# A minibinder against a bacterial GTP-binding protein

A phenylalanine on a strand of this bacterial GTP-binding protein marks the binding site, where leucine-bearing strands meet a helix carrying both greasy and charged side chains. A 74-residue minibinder lies against this surface.

Target: MKIGEIAVITHNTQTSEDFIKSICKKIDVKNGIVSFGRFDANDQLGLHLYGISLDKEDKNVSWDLISRKMLAYIIFFDWENFSSLETINPILDKFSNNVTAPIIIVANVKDMDQPPIPKSFFINKGIAFSANCRFLFGQAEQPESARKIMVLITNMLLEKVAG

Starting binder: NNLTEDEEDELFNIVSGLVSFLFKAFPEPSEDKIDLVKRVYKKFSPSHQRKFKKILRELKEEGYGDELEEVINS

All structures and outcomes here are computed predictions about the interface, not measurements. Every mutation is in the binder, and each variant is made from and compared with the template, the best design so far.

## Helix 1 and the target's strands

Q: Do N1->S and S20->T leave binding intact?

A: Yes, and they are predicted to improve it, so this variant becomes the template. Position 1 makes no steady contact, and T20 keeps serine's hydrogen bond to target N42. Binder F21 gains target V151, while binder K24 loses a hydrogen bond to target A41. These contacts do not clearly explain the gain.

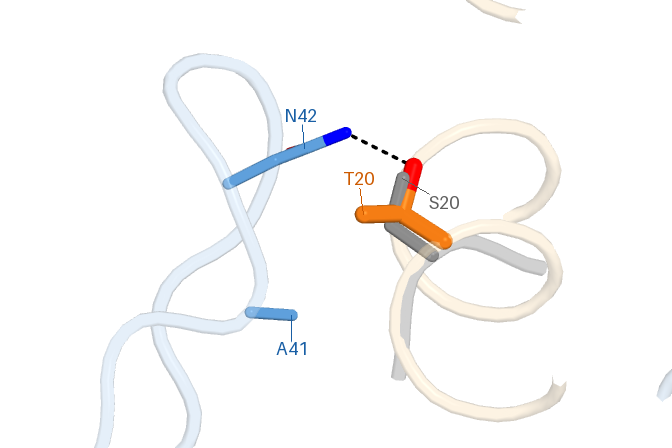
S20->T beside target A41 and N42, with the old side chain gray, the new one orange and target residues blue. In every panel, a dashed line is a polar contact in that particular model; some don't hold up in repeat predictions, and the text doesn't count them.

Q: Would I regret ordering L18->Y with L22->Y?

A: Probably; predicted binding gets far worse. L18 nestles against target L45, T154, L157 and L158, while L22 only grazes the target's helix. The variant cannot be placed reliably, perhaps because the two rings crowd the interface.

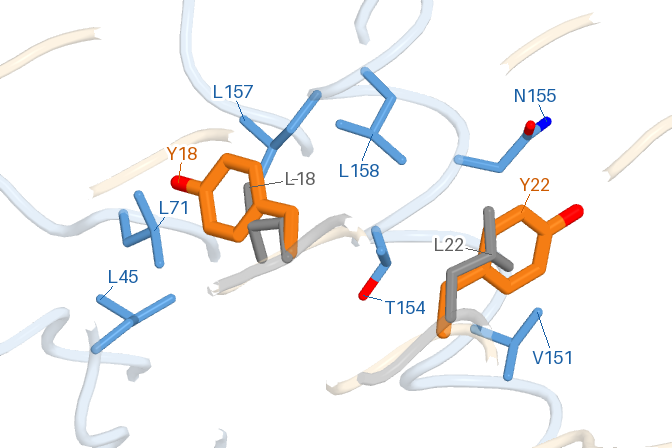
L18->Y and L22->Y near target L45, T154 and L158.

Q: Is binding better after F21->L and S74->D?

A: No, it is predicted to be much worse. F21 spans target F39, M150, V151 and T154, whereas leucine meets only F39 and A41. Position 74 makes no steady contact, so the likely cause is leucine's shorter reach toward the target's helix.

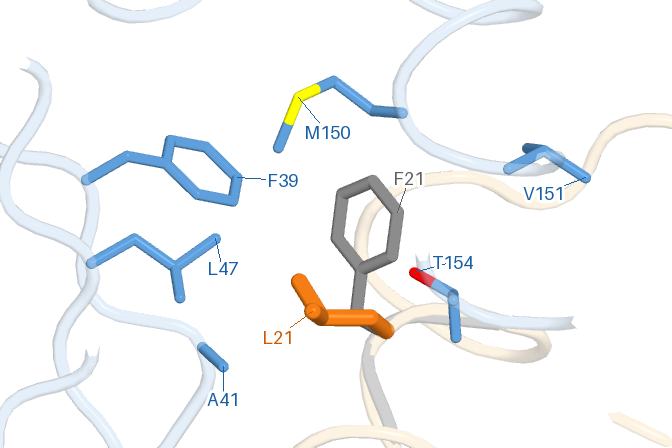
F21->L among target F39, A41, M150 and T154.

Q: How do E10->K and F21->R affect the thermodynamic favourability of binding?

A: It falls steeply in the prediction, and no dependable pose emerges. Lysine replaces the salt-bridge partner of target K2 with a like charge, and arginine brings charge to F21's greasy patch. Either could be responsible.

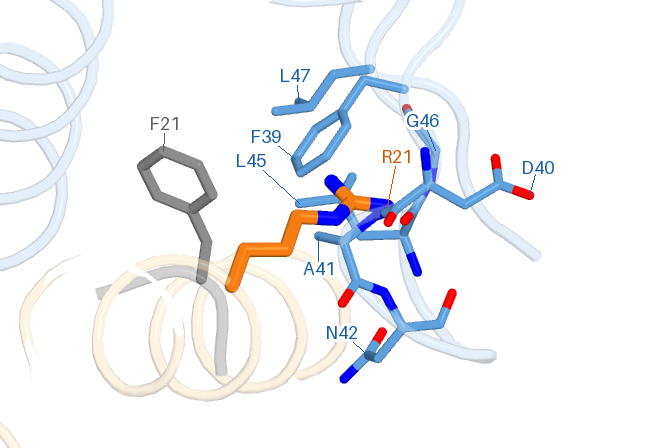
F21->R laid onto the template's pose, near target F39, L45 and L47.

Q: Which way do T20->V and A25->W shift affinity?

A: Downward; predicted affinity drops. V20 still touches target N42 but cannot hydrogen-bond to it. A25 has a backbone hydrogen bond to target R147; W25 lacks it, though it spreads over F39, L47, R147 and M150. Extra contact alone need not mean a better fit.

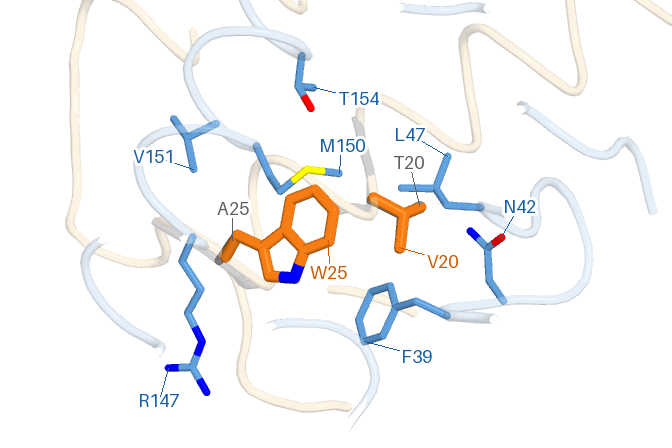
T20->V and A25->W with target F39, N42, R147 and M150.

Q: Do G17->F and L36->K leave binding intact?

A: No, predicted binding is severely impaired, and the pose is uncertain. G17 skims target A41, N42 and L45, where a ring may not fit. Lysine also puts charge where L36, in helix 2, rests on target L158 and E159.

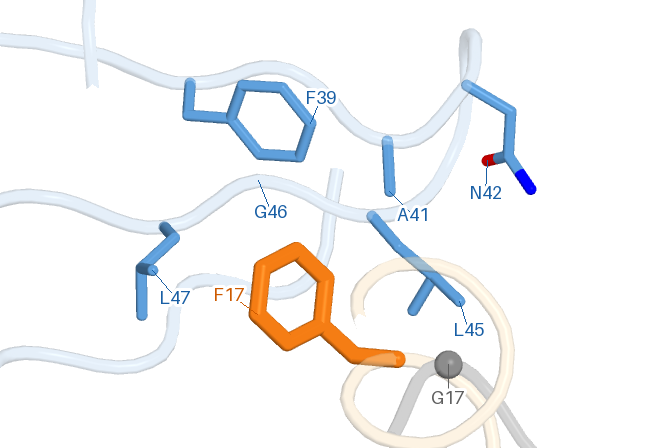
G17->F facing target A41, N42 and L45.

## The middle and end of helix 1

Q: Would I regret ordering L22->T with A25->D?

A: Probably; modelled binding is far worse. T22 just brushes target T154, and D25 meets F39 instead of R147. A carboxylate beside an aromatic face may be costly, and binder L18 and F21 also lose contacts with the target's helix.

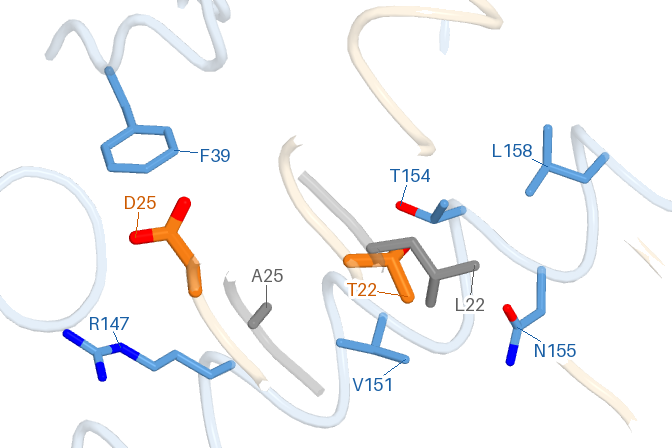
L22->T and A25->D near target F39, R147 and T154.

Q: Is binding better after L18->S and T20->H?

A: Not better; it is predicted to be about the same. S18 trades leucine's broad packing for contact and a hydrogen bond with target T154, and H20 leaves target N42. The binder shifts, bringing its L11 onto target K160 and V161, which may compensate. The template stands.

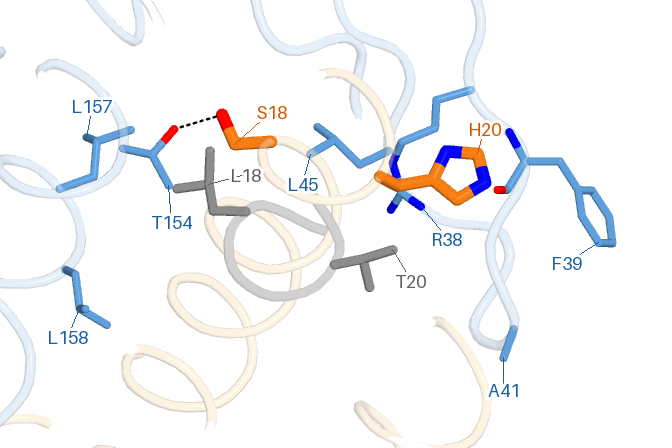
L18->S and T20->H with target F39, L45 and T154.

Q: How do F21->P and A25->G affect the favourability of binding?

A: It goes down sharply in the prediction. P21 touches target F39 and A41 but loses the target's helix, and G25 lacks alanine's hydrogen bond to target R147. Both residues also tend to destabilize helices.

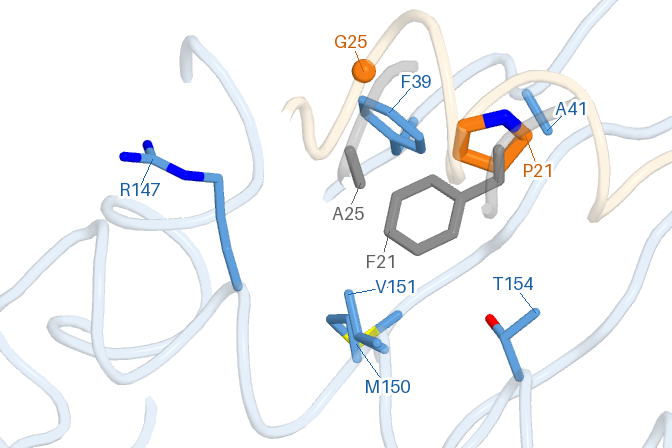
F21->P and A25->G near target F39, R147 and M150.

Q: Which way do L18->M and F26->L shift affinity?

A: Neither way; predicted affinity hardly moves. Methionine, also nonpolar, keeps target L45, T154 and L157 but loses L158. In the loop, L26 rests on target V151, which F26 only grazes. Neither is carried forward.

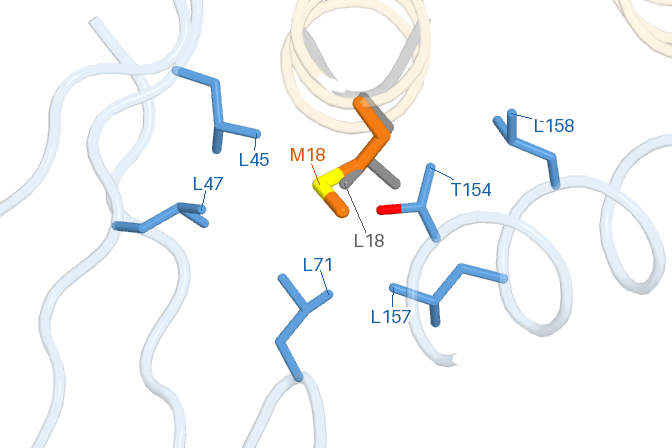
L18->M among target L45, T154, L157 and L158.

## The start of helix 1

Q: Do D6->E and N13->I leave binding intact?

A: Yes, and predicted binding improves, making this the template. Position 6 makes no steady contact. I13 lies against target Q44 as asparagine does, perhaps offering a better nonpolar surface. Binder T20 loses its hydrogen bond to target N42, so that bond appears dispensable.

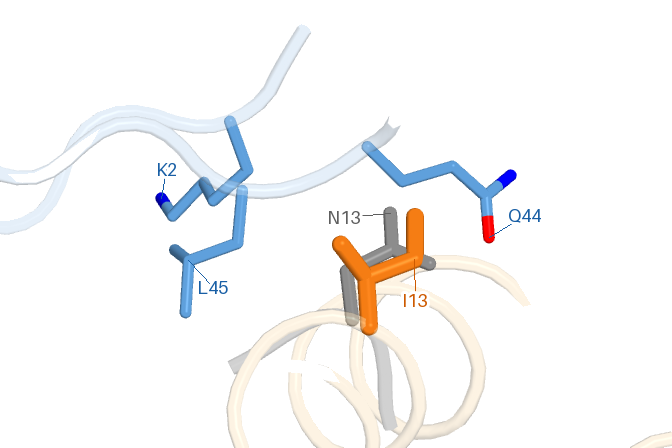
N13->I beside target K2, Q44 and L45.

Q: Would I regret ordering E10->Y with G17->T?

A: Not really; predicted binding is about unchanged, and the template stays. Y10 exchanges the salt bridge with target K2 for packing along K2, I3 and G4. T17 reaches target L45, G46 and L47, so a modest side chain seems to fit here, though binder L18 loses target L45.

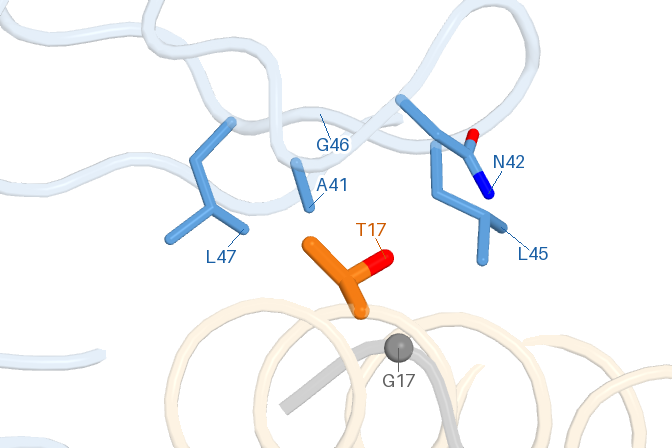
G17->T against target L45, G46 and L47.

## The loop, helix 2 and the hydrophobic centre

Q: Is binding better after A25->V and R39->N?

A: Better, yes, by prediction, and this becomes the template. The pose shifts, and where A25 touches target R147, V25 settles on I23 and F39, nonpolar partners suited to a compact, greasy side chain. Binder position 39 swaps a salt bridge with target E159 for a hydrogen bond to N155. Neither mutation can claim the gain alone.

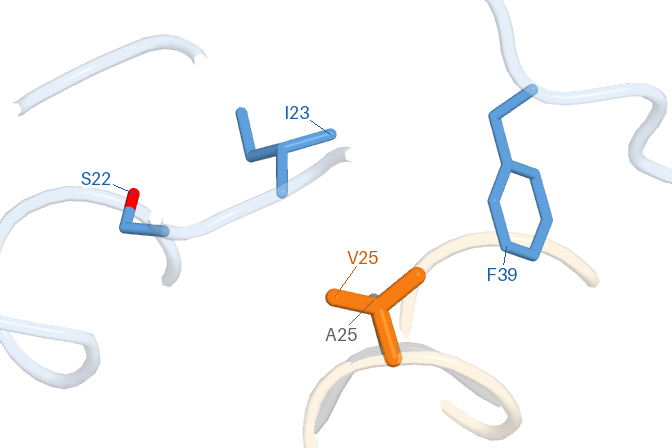
A25->V near target S22, I23 and F39, with the old binder laid onto the new pose.

Q: How do F26->D and F44->S affect the favourability of binding?

A: It goes down in the prediction. In the shifted pose, F26 covers target P143, A146 and R147; aspartate keeps only R147, forming a salt bridge. S44 gives up phenylalanine's contact with target L158 and V161. The new charge pair apparently cannot repay the lost packing.

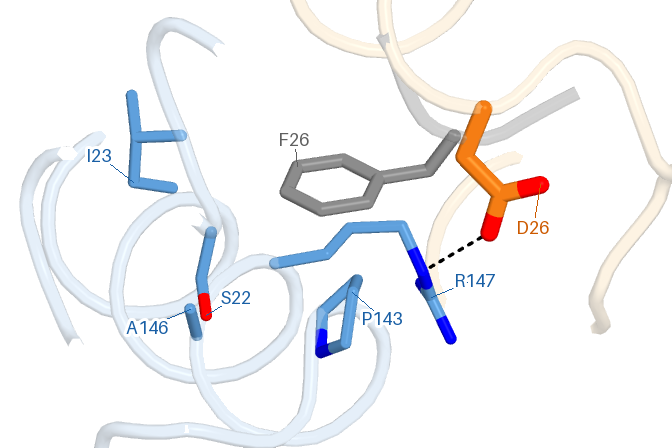
F26->D beside target P143, A146 and R147.

Q: Which way do I14->V and L18->Y shift affinity?

A: Downward; affinity is expected to drop. V14 retains target K2 and L71. Y18 keeps target L47 and T154 and adds I6, L71 and L157, but binder E10 loses its salt bridge to target K2. The bulky ring may nudge the helix out of place.

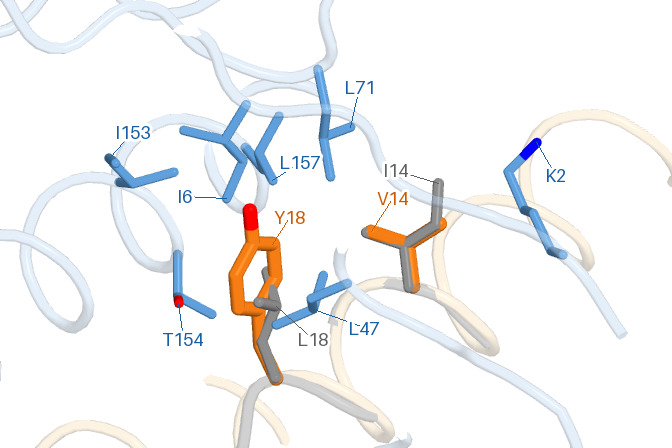
I14->V and L18->Y with target K2, L47, L71 and T154.

Q: Do F21->M and D35->E leave binding intact?

A: Yes, predicted binding is essentially untouched, and the template remains. M21 meets the same target residues as F21: I23, F39, L47 and M150. Position 35 makes no steady contact. In this pose, nonpolar reach seems to matter more than aromaticity.

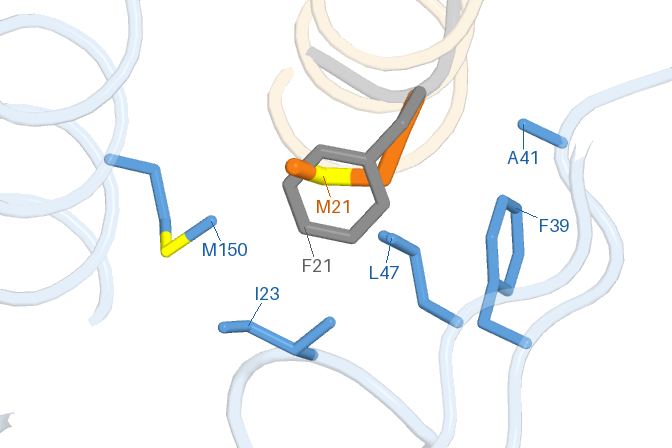
F21->M among target I23, F39, L47 and M150.

Q: Would I regret ordering F26->I with L36->E?

A: Probably; predicted binding gets far worse. The pose shifts, and I26 touches target V151 instead of P143, A146 and R147. L36 lies on target V151, T154 and N155, whereas E36 ends up near the like charge of target E159. Lost packing and repulsion may both contribute.

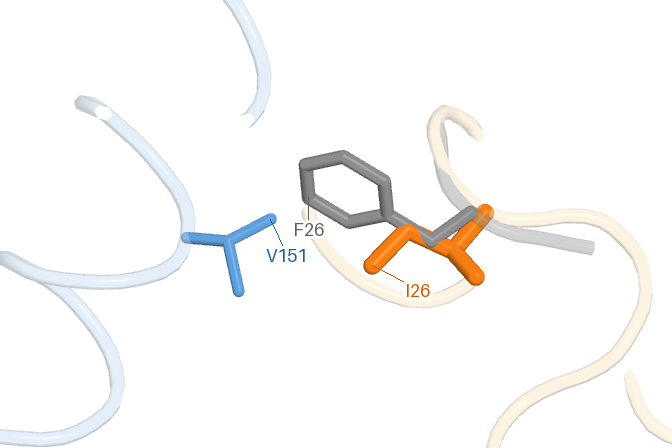
F26->I near target V151, with the old binder laid onto the new pose.

Q: Is binding better after S1->N and N39->R?

A: Not better; the prediction is about unchanged, so neither is kept. N1 loses serine's hydrogen bond to the backbone of target K160. Binder R39 keeps the hydrogen bond to target N155 and adds contact with L158, suggesting that asparagine is not essential here.

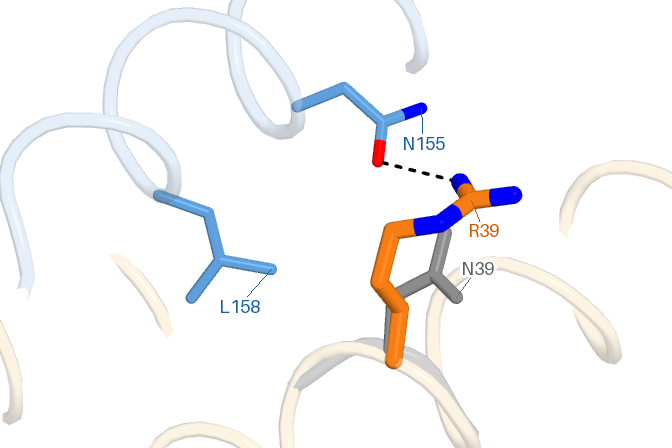
N39->R beside target N155 and L158.

## What the target wants

The best design carries N1->S, D6->E, N13->I, S20->T, A25->V and R39->N. It is predicted to bind far better than the starting binder, with a confidently modelled interface.

Final binder: SNLTEEEEDELFIIVSGLVTFLFKVFPEPSEDKIDLVKNVYKKFSPSHQRKFKKILRELKEEGYGDELEEVINS

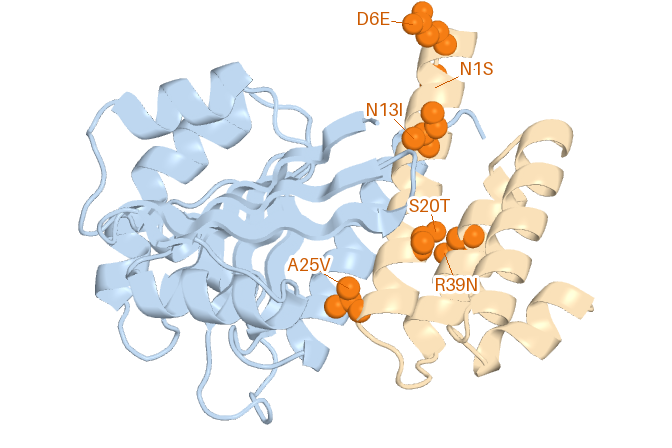
The final complex, with the target pale blue, the binder pale orange and side chains that differ from the start as orange spheres.

Since mutations come in pairs, preferences at single positions are inferences. The predictions favor a hydrophobic centre: phenylalanine or methionine at binder 21, reaching target I23, F39, L47 and M150, with compact valine beside it at 25. Leucine suits binder 18, by target L47 and T154, though methionine and serine are tolerated in the variants tried.

Around this centre, they favor binder F26 over target P143, A146 and R147, with binder L22 and L36 along the target's helix and binder F44 on target L158 and V161. The edges look more flexible: binder 10 can pair with or pack against target K2, isoleucine suits 13, and 39 can offer target N155 a hydrogen bond from asparagine or arginine.

The predictions disfavor variants with large rings at binder 17, 18, 22 or 25, charges at 21, 25, 26 or 36, lysine at 10, leucine or proline at 21, and glycine at 25.